# Nanobody design against a Pedobacter RimI-like enzyme

The target is a ribosomal protein S18 acetylase RimI-like enzyme from Pedobacter, or possibly one domain of it. The binding site spans helices, strands and nearby loops. The binder is a 124-residue nanobody, and both chains are numbered sequentially, with no antibody numbering scheme. All structures and binding outcomes here come from computation, not experiment.

Target sequence: MFYNQFSDIGMATAFIGERLQHNESIIFLAINQDTEQPVGFTQLYPKYSSIRLDKNWILNDLYVAEDYRKQGIGRKLIKTVMDFARTKGSTFVQLETAIDNFTAQQLYESIGFVKQQNDEDFFLYKIALNS

Starting nanobody: QVQLQQSGGGLVQAGGSLRLSCAASGRSVSKYTMGWFRQAPGKEREFVGGIEGFNGRTTYADSVRGRFTISRDDAKATVYLQMNSLKPEDTAVYYCATSTMSFPFFSESVFDIWGQGTQVTVSS

Modelled complex:
Amino acid sequence: MFYNQFSDIGMATAFIGERLQHNESIIFLAINQDTEQPVGFTQLYPKYSSIRLDKNWILNDLYVAEDYRKQGIGRKLIKTVMDFARTKGSTFVQLETAIDNFTAQQLYESIGFVKQQNDEDFFLYKIALNS
Amino acid sequence: QVQLQQSGGGLVQAGGSLRLSCAASGRSVSKYTMGWFRQAPGKEREFVGGIEGFNGRTTYADSVRGRFTISRDDAKATVYLQMNSLKPEDTAVYYCATSTMSFPFFSESVFDIWGQGTQVTVSS
Repeated sequence: MFYNQFSDIGMATAFIGERLQHNESIIFLAINQDTEQPVGFTQLYPKYSSIRLDKNWILNDLYVAEDYRKQGIGRKLIKTVMDFARTKGSTFVQLETAIDNFTAQQLYESIGFVKQQNDEDFFLYKIALNS
Repeated sequence: QVQLQQSGGGLVQAGGSLRLSCAASGRSVSKYTMGWFRQAPGKEREFVGGIEGFNGRTTYADSVRGRFTISRDDAKATVYLQMNSLKPEDTAVYYCATSTMSFPFFSESVFDIWGQGTQVTVSS
């Protein structure tokens, strides 16, 4: 019951990965422990390959509330996603970002994401989880 | 600002017990998610166990499950690691850690406030 109550957010973080994936997406929250308010989130979608017979993850949304930016919260959210994906036996996480979103590109590259091919508007990035 | 002061380490025979303490200054630890980590000589730091700030739920690494227990005393702003049935491979420097932000997984990278470390040595 408590996953739907942001004011009780400490309880929500323990169960997010298990309870919200009924729609094949998972939301991870970052919570200020003094105020008990959510300050950022990210969303994952599964990526399946029938050729490789494996399951990996697409990191979709990454948001940090304006007052909390530049405090490493985005990096910590991404690291949490990577650790979660490792527990599921996955070998990589991927994402896309706009070719002109230099701040996001810098963040992903600093974590160890590797730029792949790009199309006209977006770069595809991947990070291997088996290191 | 939260600072963490550790105590309780030492030398113990295999099969013995120790209790480590992690005292927080400035704020109640009952609001903060706390983790315990350890680093043996020549090895990378590894997760031992943690306690969630809001709900008190504990999580343990497989290597210590059933032998180690985390508890807290809100009146003393202290988190404890009770270590029973100690083995020589438990020899390490033990660290407690916390953050002002909570994340849904006990990853070393989400903790930015660290205790000074406490040596635990288990002799065979």

In the starting model, CDR1 and the beginning of CDR3 hydrogen-bond to the target's Ile31, Gln33 and Asp34, while the rest of CDR3 reaches across to the target's Ile73 to Thr87 stretch. Each variant mutates the current lead, initially the starting nanobody, and is compared with it.

1. The first variant changes tyrosine 32 to asparagine in CDR1, and it is predicted to impair binding severely. The tyrosine hydrogen-bonds to the target's Asp34, whereas the variant has no reliable bound model. Asparagine can also donate a hydrogen bond, but it may lack the reach and ring surface needed here. The lead is unchanged.

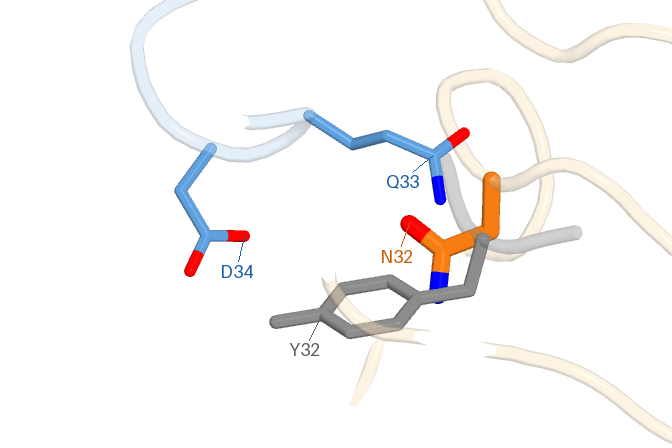
Tyrosine 32 to asparagine near the target's Gln33 and Asp34, with the old side chain in gray, the new one in orange and target residues in blue. Each close-up shows one of several predicted models, with close polar atoms joined by dashes; the description keeps to bonds found in a majority of the models.

2. Serine 109 to threonine in CDR3 makes no real difference to predicted complex formation. Either side chain rests against the target's Lys79. The binder shifts, and its Glu52 meets the target's Ser7 and hydrogen-bonds to the backbone of Asp8. That also brings two negative charges together, which may cancel any benefit. Ser109 stays.

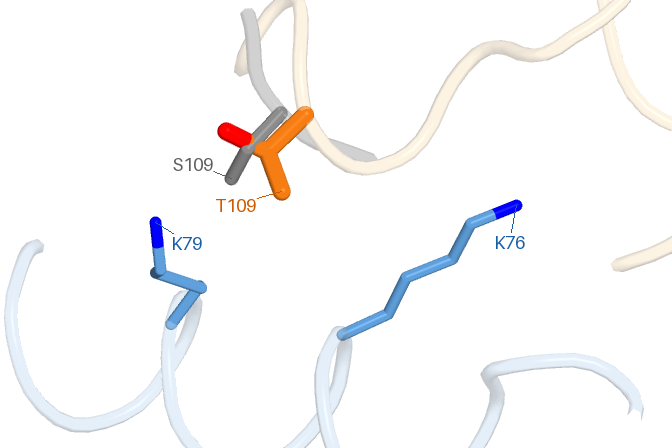
Serine 109 to threonine, with the target's Lys76 and Lys79.

3. Threonine 100 to tyrosine with methionine 101 to phenylalanine, both in CDR3, is likely an improvement in modeled binding. Phe101 keeps the methionine's contacts with the target's Asn32, Tyr68 and Ile73 and adds Ile31 and Val39, so its ring plausibly fills this largely nonpolar patch better. Tyr100 only grazes the target's Gln33, losing the threonine's backbone hydrogen bond. The binder also repositions, and its Lys31 hydrogen-bonds to the backbone of the target's Asp34. Neither mutation can be credited alone, and both enter the new lead.

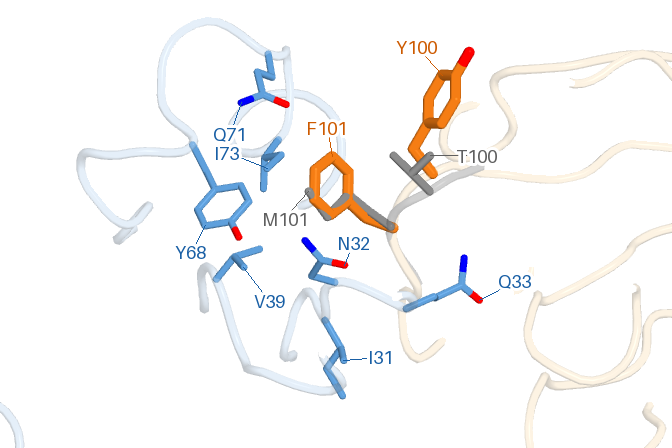
Threonine 100 to tyrosine and methionine 101 to phenylalanine, with the target's Ile31, Asn32, Gln33, Val39, Tyr68, Gln71 and Ile73.

4. This variant models phenylalanine 105 to alanine and aspartate 112 to methionine in CDR3, and it appears to weaken predicted binding sharply. In the lead, Phe105 lies against the target's Thr80, Asp83, Phe84 and Thr87, and Asp112 forms a salt bridge with the target's Lys76. Removing both the ring and the charge leaves no dependable complex. Either loss could be responsible, and both mutations are dropped.

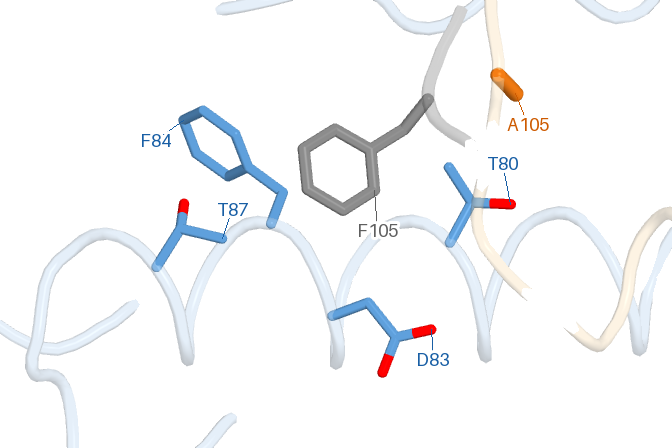
Phenylalanine 105 to alanine, overlaid on the lead's pose, with the target's Thr80, Asp83, Phe84 and Thr87.

5. For lysine 31 to arginine in CDR1 with serine 102 to threonine in CDR3, the computed result is little change. Arg31 gives up the lysine's contacts with the target's Asp34 and just brushes Gln33. Thr102 keeps the backbone hydrogen bond to the target's Ile31 and the contact with Gln33, and now also leans on Ile31. The binder's Tyr100 gains a backbone hydrogen bond to that same Gln33. Gains and losses may balance, and the lead stands.

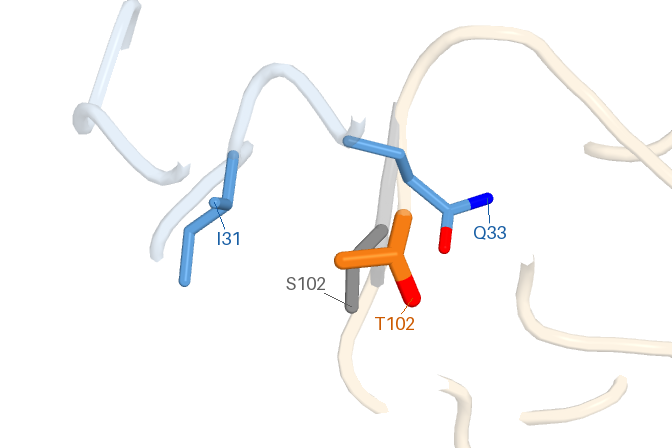
Serine 102 to threonine, with the earlier binder overlaid on the new pose beside the target's Ile31 and Gln33.

6. Tyrosine 100 to serine with serine 107 to arginine, both in CDR3, is a predicted setback. Ser100 makes a backbone hydrogen bond to the target's Gln33. Arg107 touches the target's Asp83, but loses the serine's hydrogen bond and forms no salt bridge despite its opposite charge. As the binder shifts, its Lys31 and Phe54 leave the target's Asp34 and Glu36, respectively. New links from the binder's Arg27 and Ser109 to the target's Asp34 and Asp83 seem not to compensate. The blame cannot be split, and neither mutation is kept.

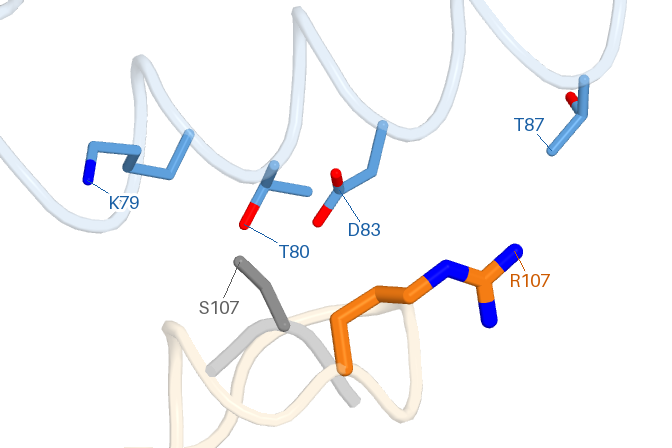
Serine 107 to arginine, with the target's Lys79, Thr80, Asp83 and Thr87.

7. Modeled next are phenylalanine 101 to histidine and proline 104 to leucine in CDR3, which are expected to impair binding greatly. No credible bound arrangement emerges. Histidine is more polar than the phenylalanine that sits among the target's Ile31, Val39, Tyr68 and Ile73. Pro104 nestles against the target's Phe28 and Thr80 and probably stiffens the loop, as leucine would not. Either change could explain the result, and both are discarded.

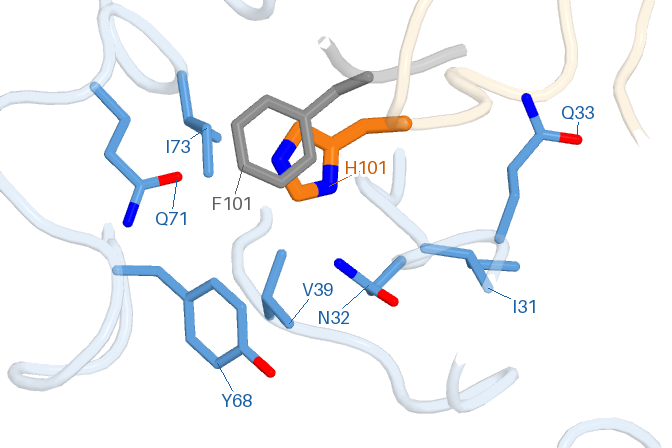
Phenylalanine 101 to histidine, with the target's Ile31, Asn32, Gln33, Val39, Tyr68, Gln71 and Ile73.

8. Glutamate 108 to threonine in CDR3 has no clear consequence for the predicted complex. Neither residue makes a lasting contact with the target, which probably explains why the charge is dispensable. The lead keeps Glu108.

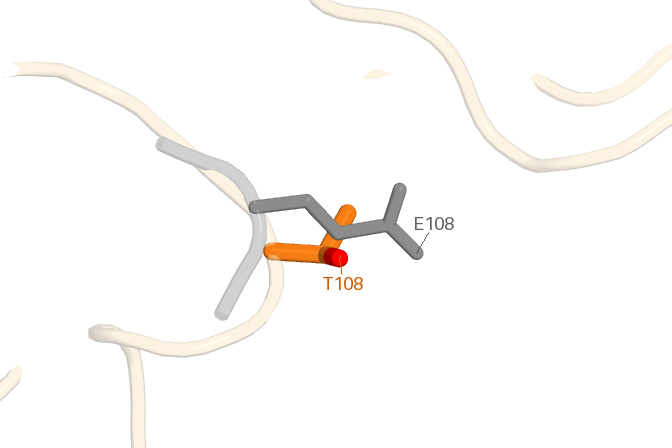
Glutamate 108 to threonine, with no target residue near enough to draw.

9. Serine 99 to glycine in CDR3 is likely a major setback for computed binding. Ser99 makes a backbone hydrogen bond to the target's Gln33, while the variant finds no trustworthy placement. Glycine could make the same bond in principle, so the cause may be added flexibility at the base of the loop. Ser99 is retained.

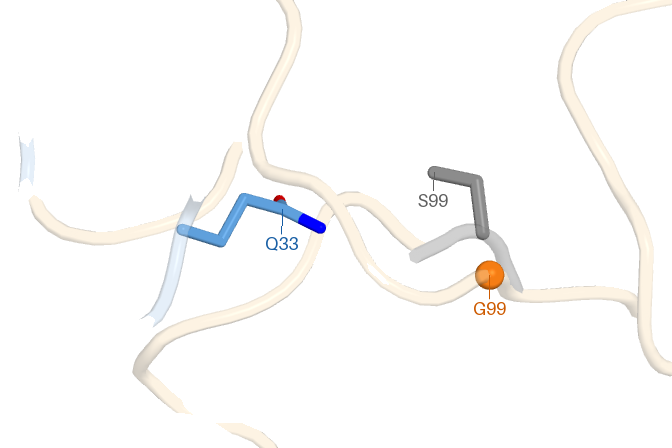
Serine 99 to glycine, overlaid on the lead's pose, with the target's Gln33.

10. Here the model tests valine 110 to tyrosine in CDR3, and predicted binding falls steeply. The valine has only glancing contact with the target's Lys76 and Thr80, yet the variant yields no convincing complex. Lost contacts hardly account for this, but a large ring might crowd the target's helix or distort the loop. The mutation is dropped.

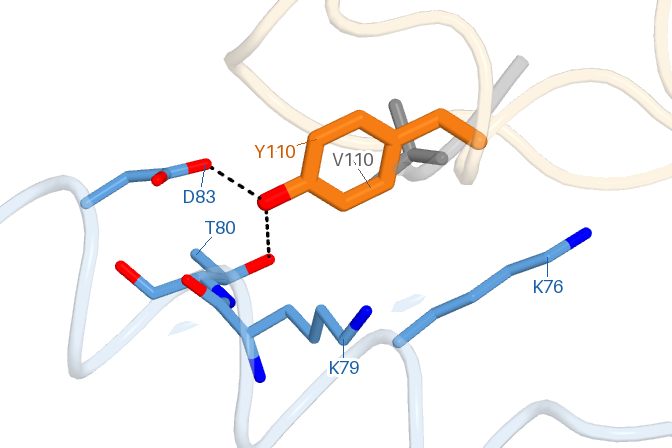
Valine 110 to tyrosine, with the target's Lys76, Lys79, Thr80 and Asp83.

11. Lysine 31 to tyrosine in CDR1 brings a large loss in predicted complex formation. The lysine lies against the target's Asp34 and hydrogen-bonds to its backbone, and with tyrosine the bound model becomes unreliable. Arginine was tolerated in variant 5 without those contacts, albeit alongside another mutation, so positive charge or flexibility may matter more than the bond itself. Lys31 remains.

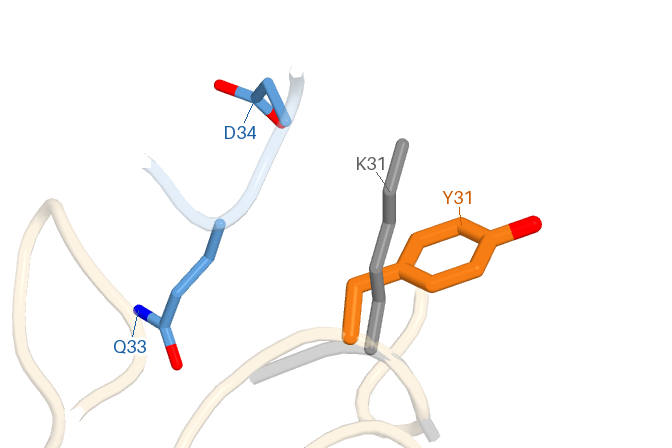
Lysine 31 to tyrosine, overlaid on the lead's pose, with the target's Gln33 and Asp34.

12. Serine 102 to arginine in CDR3 is a predicted improvement. Arg102 preserves the backbone hydrogen bond to the target's Ile31, lies along Ile31 and Gln33, and reaches Glu36 to form a salt bridge. Threonine made similar contacts in variant 5 without the bridge, which suggests that the charge pairing supplies the gain. Although the binder's Lys31 loses its hydrogen bond to the target's Asp34 backbone, this variant becomes the lead.

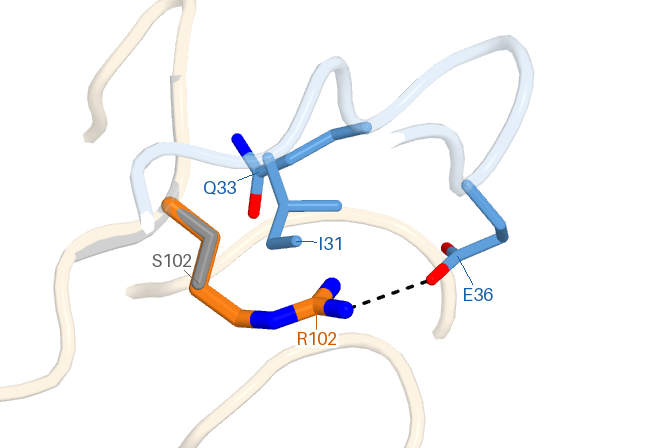
Serine 102 to arginine, with the target's Ile31, Gln33 and Glu36.

13. The mutation modeled in this case is glutamate 52 to tyrosine in CDR2, and it is expected to enhance binding. The glutamate has no consistent target contact, and the tyrosine only skims the target's Glu18. Elsewhere, the binder's Tyr100 gains a backbone hydrogen bond to the target's Gln33, and its Phe54 eases away from the target's Glu36. These contacts explain little, though removing a negative charge near an acidic surface may help. Tyr52 joins the lead.

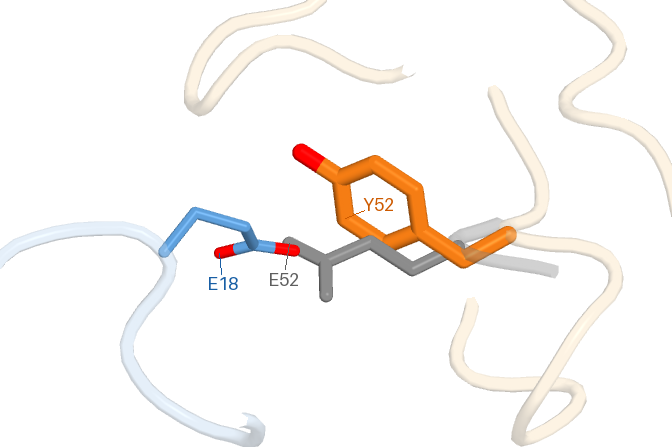
Glutamate 52 to tyrosine, with the target's Glu18.

14. With phenylalanine 54 to arginine in CDR2, the computed consequence is a loss of binding strength. The phenylalanine lightly touches the target's Glu18 and Glu36. Arginine settles against Glu36 without forming a salt bridge, and the binder's Tyr100 loses its hydrogen bond to the target's Gln33. Since the binder's Arg102 already pairs with that Glu36, a second positive charge may have little to offer. Phe54 stays.

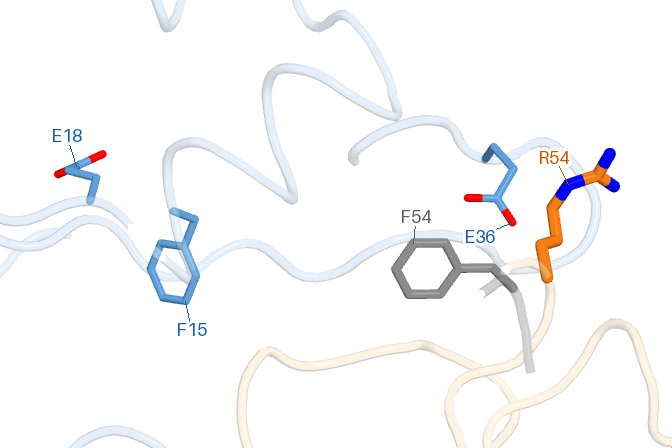
Phenylalanine 54 to arginine, with the target's Phe15, Glu18 and Glu36.

15. Tyrosine 100 to phenylalanine in CDR3 is likely a wash for predicted binding. Both residues hydrogen-bond to the target's Gln33 through the backbone, so the hydroxyl seems unnecessary. The lead keeps Tyr100.

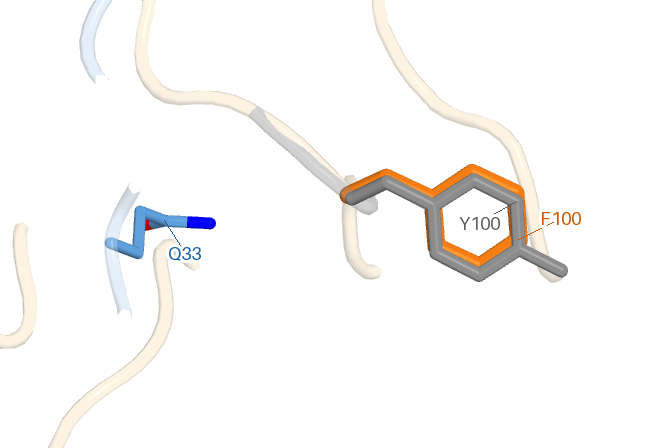
Tyrosine 100 to phenylalanine, with the target's Gln33.

The best design overall is variant 13, carrying glutamate 52 to tyrosine, threonine 100 to tyrosine, methionine 101 to phenylalanine and serine 102 to arginine. It is predicted to bind far better than the starting nanobody, with moderate confidence in the modeled interface.

Final nanobody: QVQLQQSGGGLVQAGGSLRLSCAASGRSVSKYTMGWFRQAPGKEREFVGGIYGFNGRTTYADSVRGRFTISRDDAKATVYLQMNSLKPEDTAVYYCATSYFRFPFFSESVFDIWGQGTQVTVSS

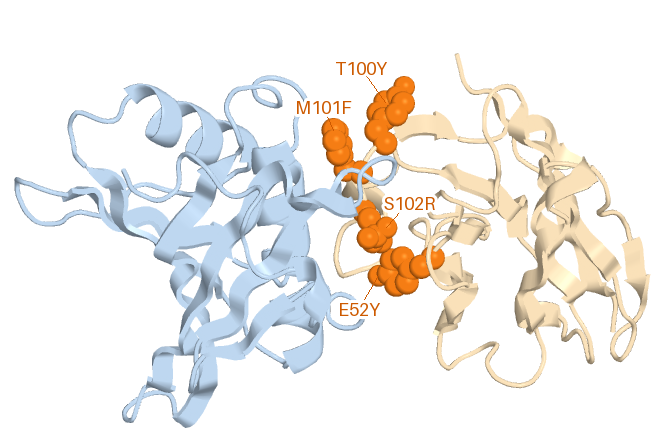
The whole final complex, with the target in pale blue, the binder in pale orange and side chains that differ from the start as orange spheres.

The predictions favor a binder that holds the target's Gln33 and Asp34 through a polar network: Lys31, Tyr32 and Thr33 in CDR1, and the backbone of Ser99 and an aromatic residue 100 in CDR3. Nonpolar binder rings cover the adjacent surface, with Phe101 by the target's Val39, Tyr68 and Ile73, Phe103 by Ala30 and Leu77, and Pro104 and Phe105 by Phe28 and Thr80. The binder's Arg102 and Asp112 pair with the target's Glu36 and Lys76, respectively, and its small Ser107 hydrogen-bonds to the target's Asp83. Support for positions 100, 101, 104, 105, 107 and 112 comes largely from paired mutations, and positions 33 and 103 are untested.

The models also prefer tyrosine to glutamate at binder position 52 and tolerate threonine at 108 or 109. They disfavor tyrosine at 31 or 110, asparagine at 32, glycine at 99, and arginine at 54, where positive charge near the target's acidic residues is not enough by itself.